Side-chain swaps in a minibinder against Flavobacterium phosphoglycerate mutase

The surface covered by the binder was a stretch of helix and adjoining loop on phosphoglycerate mutase from Flavobacterium, together with part of a strand near the end of the chain. It mixed small hydrophobic patches with charged side chains, many of them acidic. The binder was a helical miniprotein of 72 residues. All structures described here, and all gains and losses in binding, were computational estimates rather than measurements.

Target sequence: MTITSAQDTYTTIYLIRHAEKADTSADTHLSEAGKERAVRWMEYLVANRIQAIYTTPYNRTRETAQPLADALNMKPIEYSPRDMDLAAIIKKHENSAVLIVGHSNTIPGYINRLTGKDEYSDIPEDEFGRLYMVNVENGKVIDIQIEEL

Starting binder sequence: QERLTLEEARAVARLAAPYSDRILSRIGRIAAKARGEEPTEKTVKEALVDVLRRQYKREKGSLEELVALASQ

In the starting model, the binder's opening loop lay against target V39 and E43, and its first helix covered target M42, V46, A47, D70 and A71. The following loop and second helix gathered around target R49, while the third helix reached target Y44, A47 and E147. Each mutant carried one or more swaps in the binder and was compared with the parent sequence, meaning the best design up to that point.

The first mutant carried R10H. In the binder's first helix, R10 had hydrogen-bonded to the backbone of target D70 and rested against A71. Incorporating R10H was predicted to reduce affinity sharply. The mutant could not be placed reliably on the target, so its contacts were unknown, but histidine was probably too short to reach the backbone as arginine had.

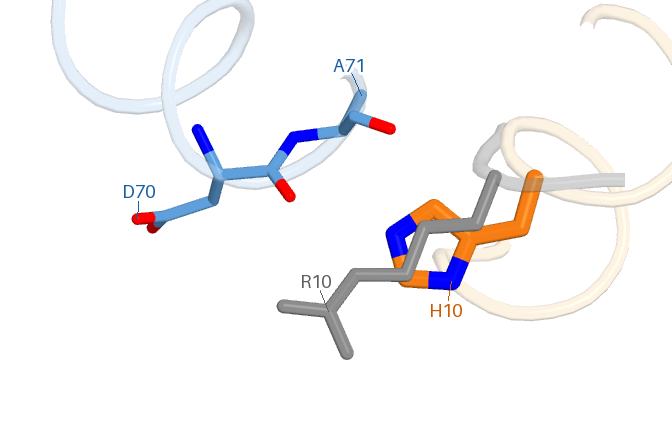
R10H laid onto the parent's pose near target D70 and A71, with the old side chain in gray, the new one in orange and target residues in blue. The close-ups each come from a single predicted structure, whose polar contacts are dashed; the text goes by what most predictions agree on, which may be fewer bonds.

A9G altered the neighbouring position, where the alanine had sat against target M42. Swapped into the parent sequence, it impaired predicted binding, and no dependable bound arrangement emerged. Glycine removes the methyl group and favours helices less than alanine does, and either effect could have contributed.

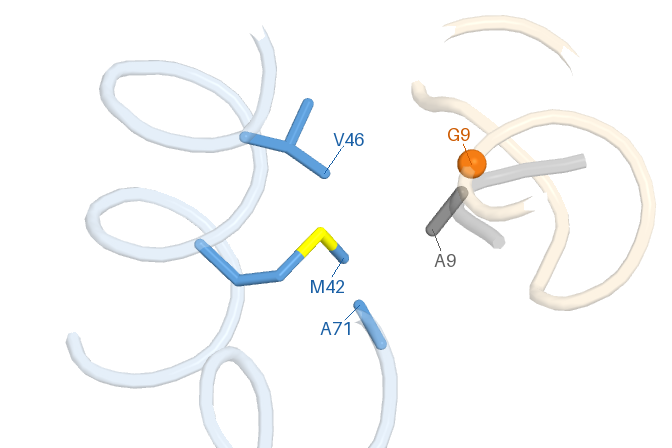
A9G laid onto the parent's pose, with target M42, V46 and A71.

A17R lay further along the first helix, at an alanine that only grazed target R49. The swap was notable for greatly weakening predicted binding. The binder's position became uncertain, and a possible cause was the arrival of a long, positive side chain near a target arginine.

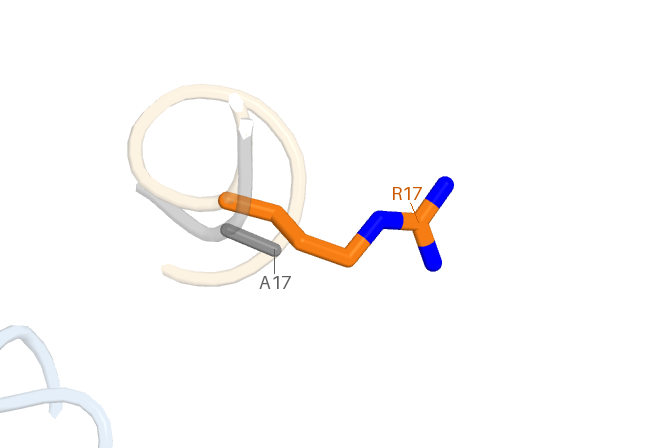
A17R laid onto the parent's pose, with no target residue near enough to be drawn.

K45M moved to the binder's third helix, where the lysine had lain against target Y44. Incorporating it was expected to lower affinity substantially, and the model gave no trustworthy complex. Methionine keeps much of lysine's length and flexibility, which suggested that the charged amino group mattered.

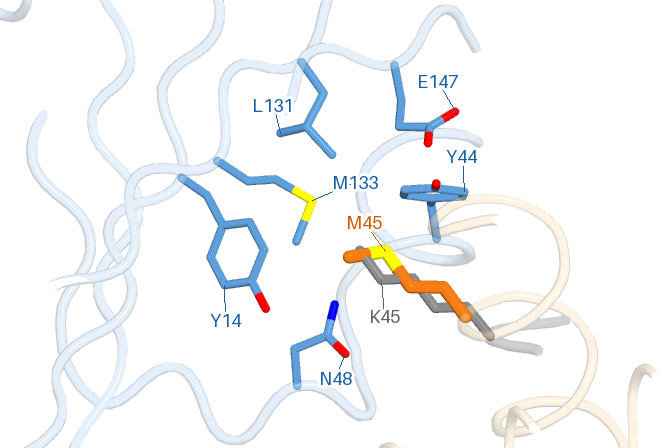
K45M with nearby target residues, including Y44, N48 and E147.

K45I replaced the same lysine beside target Y44 with a branched side chain. In the parent sequence, this change also severely impaired modelled binding. With no reliable pose, the reason could only be inferred, but a hydrophobic group alone again seemed a poor substitute for lysine.

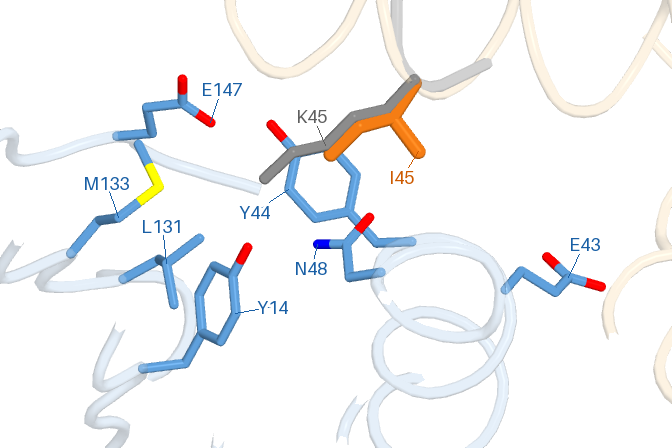
K45I laid onto the parent's pose, among target residues including Y44, N48 and E147.

The next mutant combined A9G, A17R and S20N. Binder A9 had contacted target M42, while A17 and the loop residue S20 had only brushed target R49. The combination greatly weakened predicted binding and left the binder without a well-defined position. Since A9G and A17R had each been unfavourable alone, little could be learned about S20N.

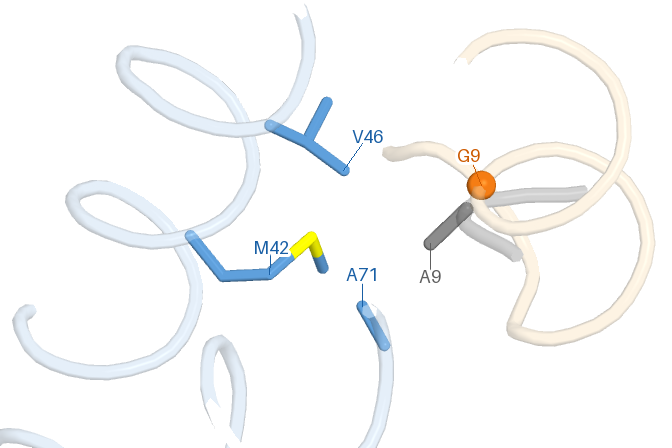
A9G from the combined mutant, laid onto the parent's pose near target M42, V46 and A71.

A17V, K45N and L52E were then made together. Binder A17 had lain at the fringe of target R49, K45 against target Y44, and L52, in the third helix, just within reach of target A47. Incorporating all three was predicted to cut affinity steeply. No convincing complex was obtained, and although the loss of K45 fitted the earlier results, no single swap could be blamed.

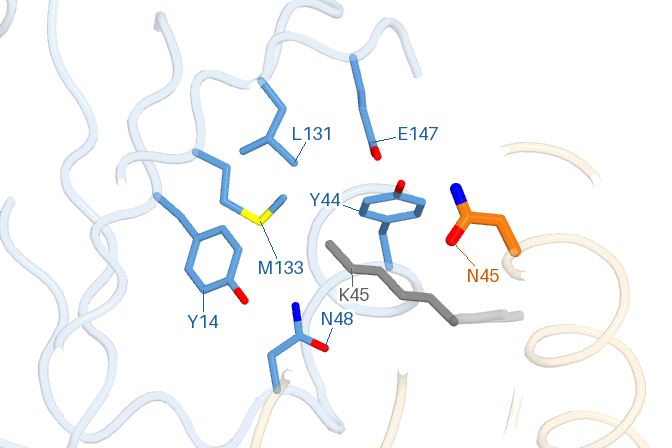
K45N laid onto the parent's pose, with target residues including Y44, N48 and E147.

Another mutant joined E2K, E41D and K60F. The binder's loop residues E2 and K60 had no lasting contact with the target, whereas E41, in the third helix, pressed against the similarly charged target E147. Swapped into the parent sequence, the set impaired predicted binding. The pose was unreliable, and while aspartate would have kept the negative charge at position 41, the three effects could not be separated.

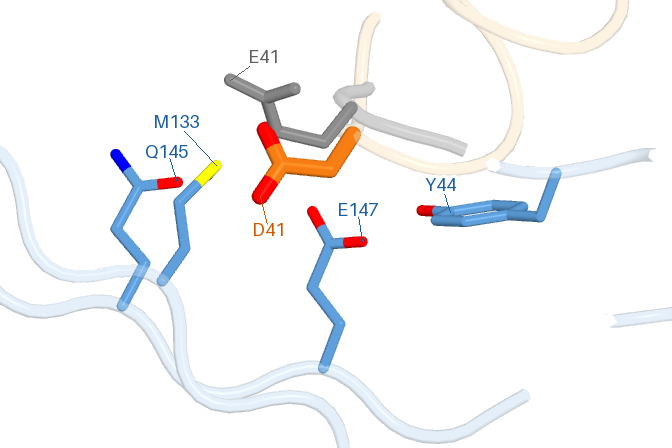
E41D laid onto the parent's pose, with target Y44, M133, Q145 and E147.

E46R reversed a charge in the third helix, at a residue with no persistent target contact. It merited attention because it improved predicted binding, and it was carried forward into the parent sequence. The arginine made no steady contact either, but binder K42 gained a hydrogen bond to the backbone of target E148. The benefit was therefore probably indirect, perhaps through repositioning of K42 or a better charge match with this acidic part of the target.

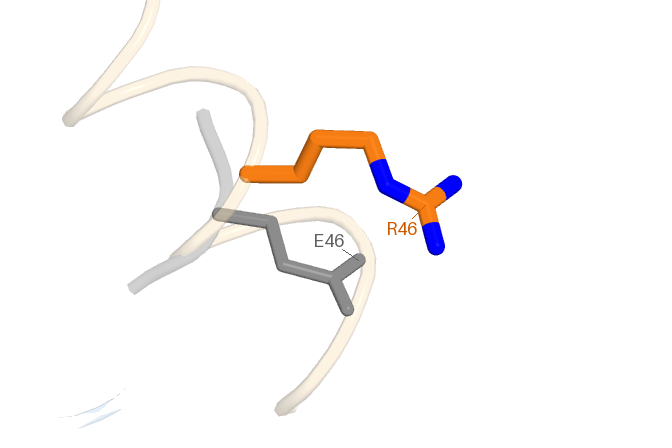
E46R, with no target residue near enough to be drawn.

L6G removed a leucine in the first helix that had rested on target D70 and A71. Incorporating it was predicted to bring a large fall in affinity, and the binder could no longer be positioned with confidence. The leucine probably supplied hydrophobic cover that glycine could not, and the helix may also have loosened.

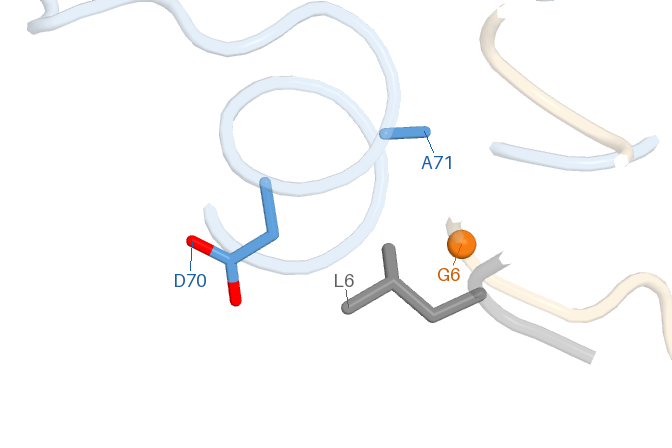
L6G beside target D70 and A71.

E41Q returned to the binder glutamate that lay against target E147. Swapped into the parent sequence, it boosted predicted binding and was retained alongside E46R. The glutamine still leaned on E147 and now hydrogen-bonded to it, although elsewhere binder R3 lost a salt bridge with target E36. An amide of nearly the same shape had apparently replaced a repulsion with a favourable polar contact.

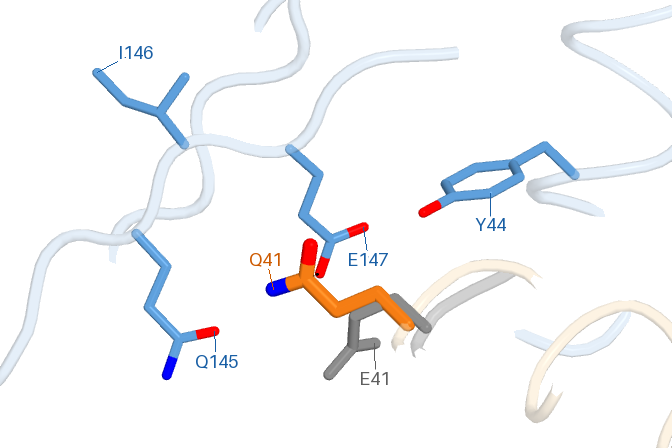
E41Q with target Y44, Q145, I146 and E147.

L4H, R10D and L24W made up the following mutant. In the opening loop, L4 had touched target E43 and hydrogen-bonded to it through its own backbone; R10 had engaged target D70 and A71; and L24, in the second helix, had lain on target R49. Together the swaps greatly impaired computed binding. The binder adopted a different pose, in which H4 and D10 had no stable contacts and W24 lay on target V46. Disturbing several anchoring points at once probably cost it the original arrangement.

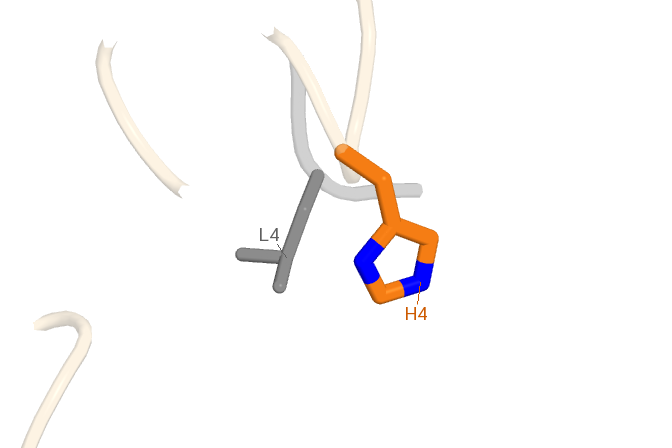
L4H, with the parent binder laid onto the new pose and no target residue near enough to be drawn.

L4M was a more conservative swap of the leucine beside target E43. Incorporating it was predicted to reduce affinity sharply. Yet the methionine kept the backbone hydrogen bond and touched target M42, E43 and V46, while binder L6 picked up contact with target A71. These contacts did not explain the loss, and showed that a wider footprint need not make a better design.

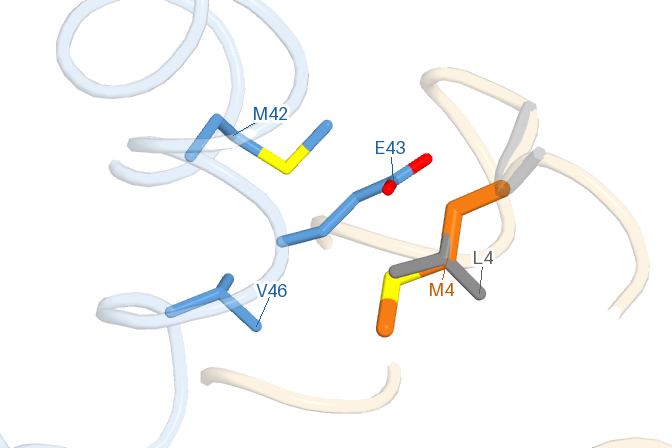
L4M with target M42, E43 and V46.

K45P replaced a lysine that, in the current parent, both lay against target Y44 and hydrogen-bonded to N48. Placed in that sequence, it impaired predicted binding. The proline scarcely reached either residue. Binder Q41 gained contacts with target M133 and Q145, and binder R3 came near the similarly charged target R40. Loss of the lysine's contacts was a plausible cause, perhaps compounded by proline's tendency to distort helices.

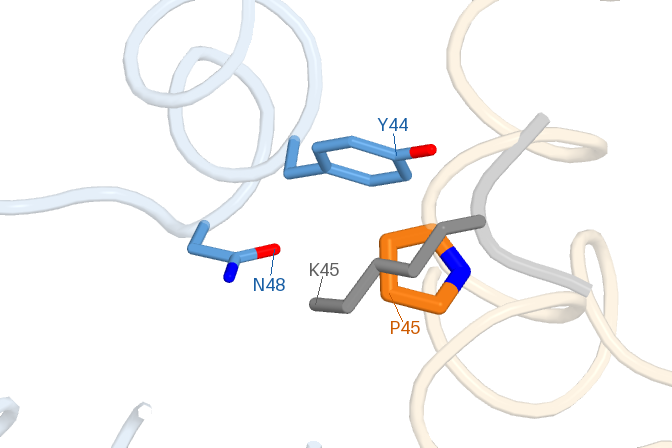
K45P with target Y44 and N48.

R10H, Y19N and K42L were introduced together. Binder R10 had contacted target D70 and A71, the backbone of loop residue Y19 had hydrogen-bonded to target R49, and K42 had rested on target L149. This mutant was marked by much poorer predicted binding and had no credible pose. R10H had been very costly alone in an earlier parent, so the roles of the other swaps remained open.

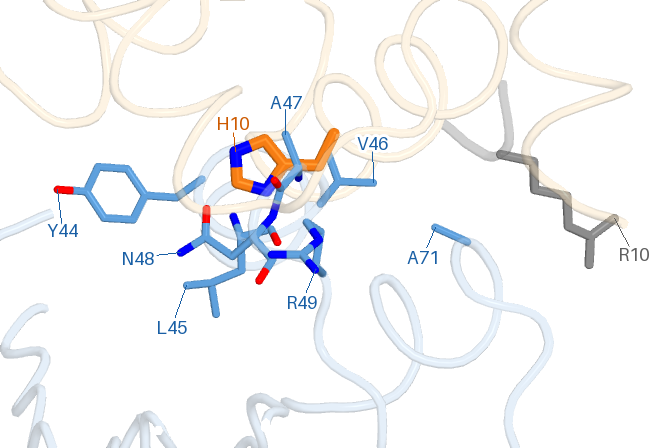
R10H from the combined mutant, laid onto the parent's pose, with target residues including V46, R49 and A71.

Q41D changed the binder glutamine that hydrogen-bonded to target E147 and lay against it. Incorporating it was expected to lower affinity greatly. The aspartate still touched E147, but the hydrogen bond was gone and two negative charges were again adjacent. Both acidic residues had now fared worse than glutamine here, which pointed to charge as the likely cause.

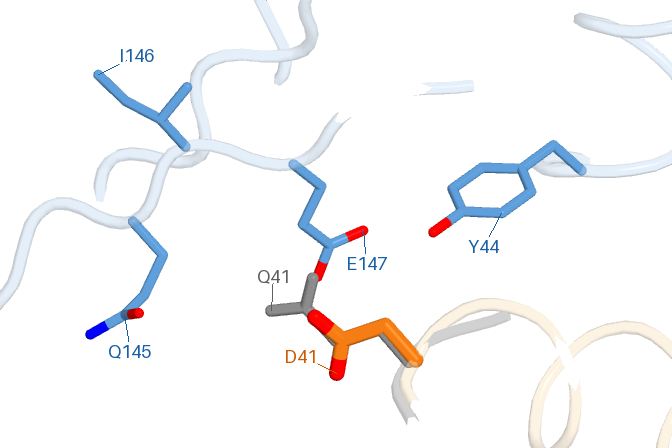
Q41D with target Y44, Q145, I146 and E147.

K42E reversed the charge of the binder lysine that lay on target L149. Swapped into the parent sequence, it severely impaired predicted binding. The glutamate lost that contact and only skimmed target Y44. It was probably unwelcome near target E147, E148 and the carboxyl end of the chain.

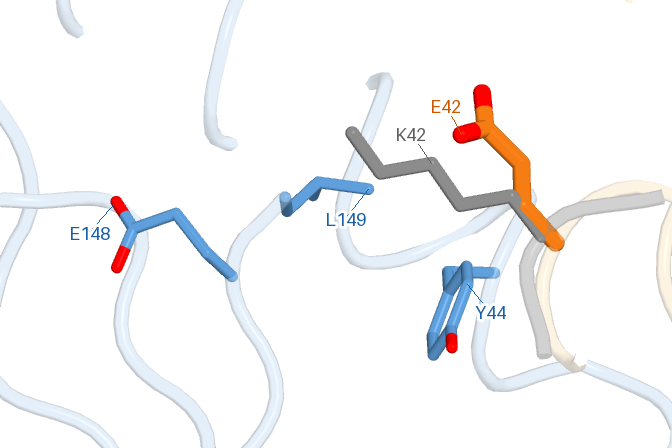
K42E with target Y44, E148 and L149.

S20N, R58K and E64H formed the next mutant. Binder S20 had lightly touched target R49, while R58, in a loop, and E64, in the fourth helix, had no regular target contact. The trio was of interest because it improved predicted binding, and all three swaps entered the parent sequence. N20 made glancing contacts with target A6, D8 and R49, whereas K58 and H64 still made no steady ones. Such light contacts did not clearly explain the gain, and no swap could be credited individually.

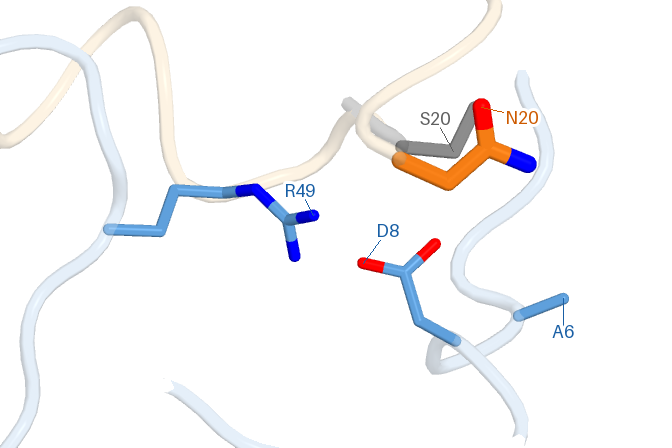
S20N with target A6, D8 and R49.

A17R was tested again in this updated parent, where the alanine still only grazed target R49. Incorporating it was predicted to reduce affinity. This time a pose was obtained, with the arginine just reaching target R49 and L72. It seemed to add bulk and positive charge near R49 without finding a useful partner.

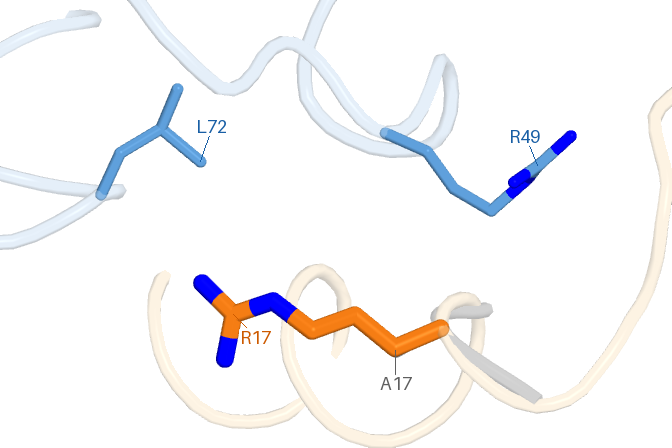
A17R with target R49 and L72.

The best design overall therefore carried S20N, E41Q, E46R, R58K and E64H. Its predicted binding was far better than that of the starting binder, and its interface was modelled with confidence.

Final binder sequence: QERLTLEEARAVARLAAPYNDRILSRIGRIAAKARGEEPTQKTVKRALVDVLRRQYKKEKGSLHELVALASQ

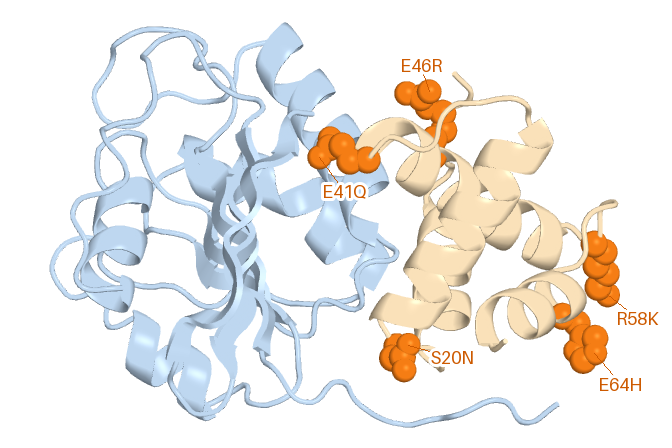
The whole final complex, with the target in pale blue, the binder in pale orange and the side chains that differ from the start as orange spheres.

Taken together, the predictions favoured keeping the binder's opening loop and first helix intact: leucine at position 4 beside target E43, leucine at 6 on target D70 and A71, alanine at 9 on target M42, and arginine at 10 reaching the backbone of target D70. Binder V12 and A16 covered target V46 and A47, and the Y19 backbone, the D21 salt bridge and L24 held target R49, although none of these was tested alone. Alanine was preferred to arginine at nearby position 17.

On the third helix, the predictions favoured a neutral amide at position 41 against target E147, although its hydrogen bond was not evident in the final model. They also favoured lysine at 42 on target L149, lysine at 45 against target Y44 and N48, and arginine over glutamate at 46 despite the lack of steady contact. The choices to avoid were acids at 41 and 42, uncharged replacements for K45, glycine at 6 or 9, histidine at 10 and even the seemingly mild methionine at 4.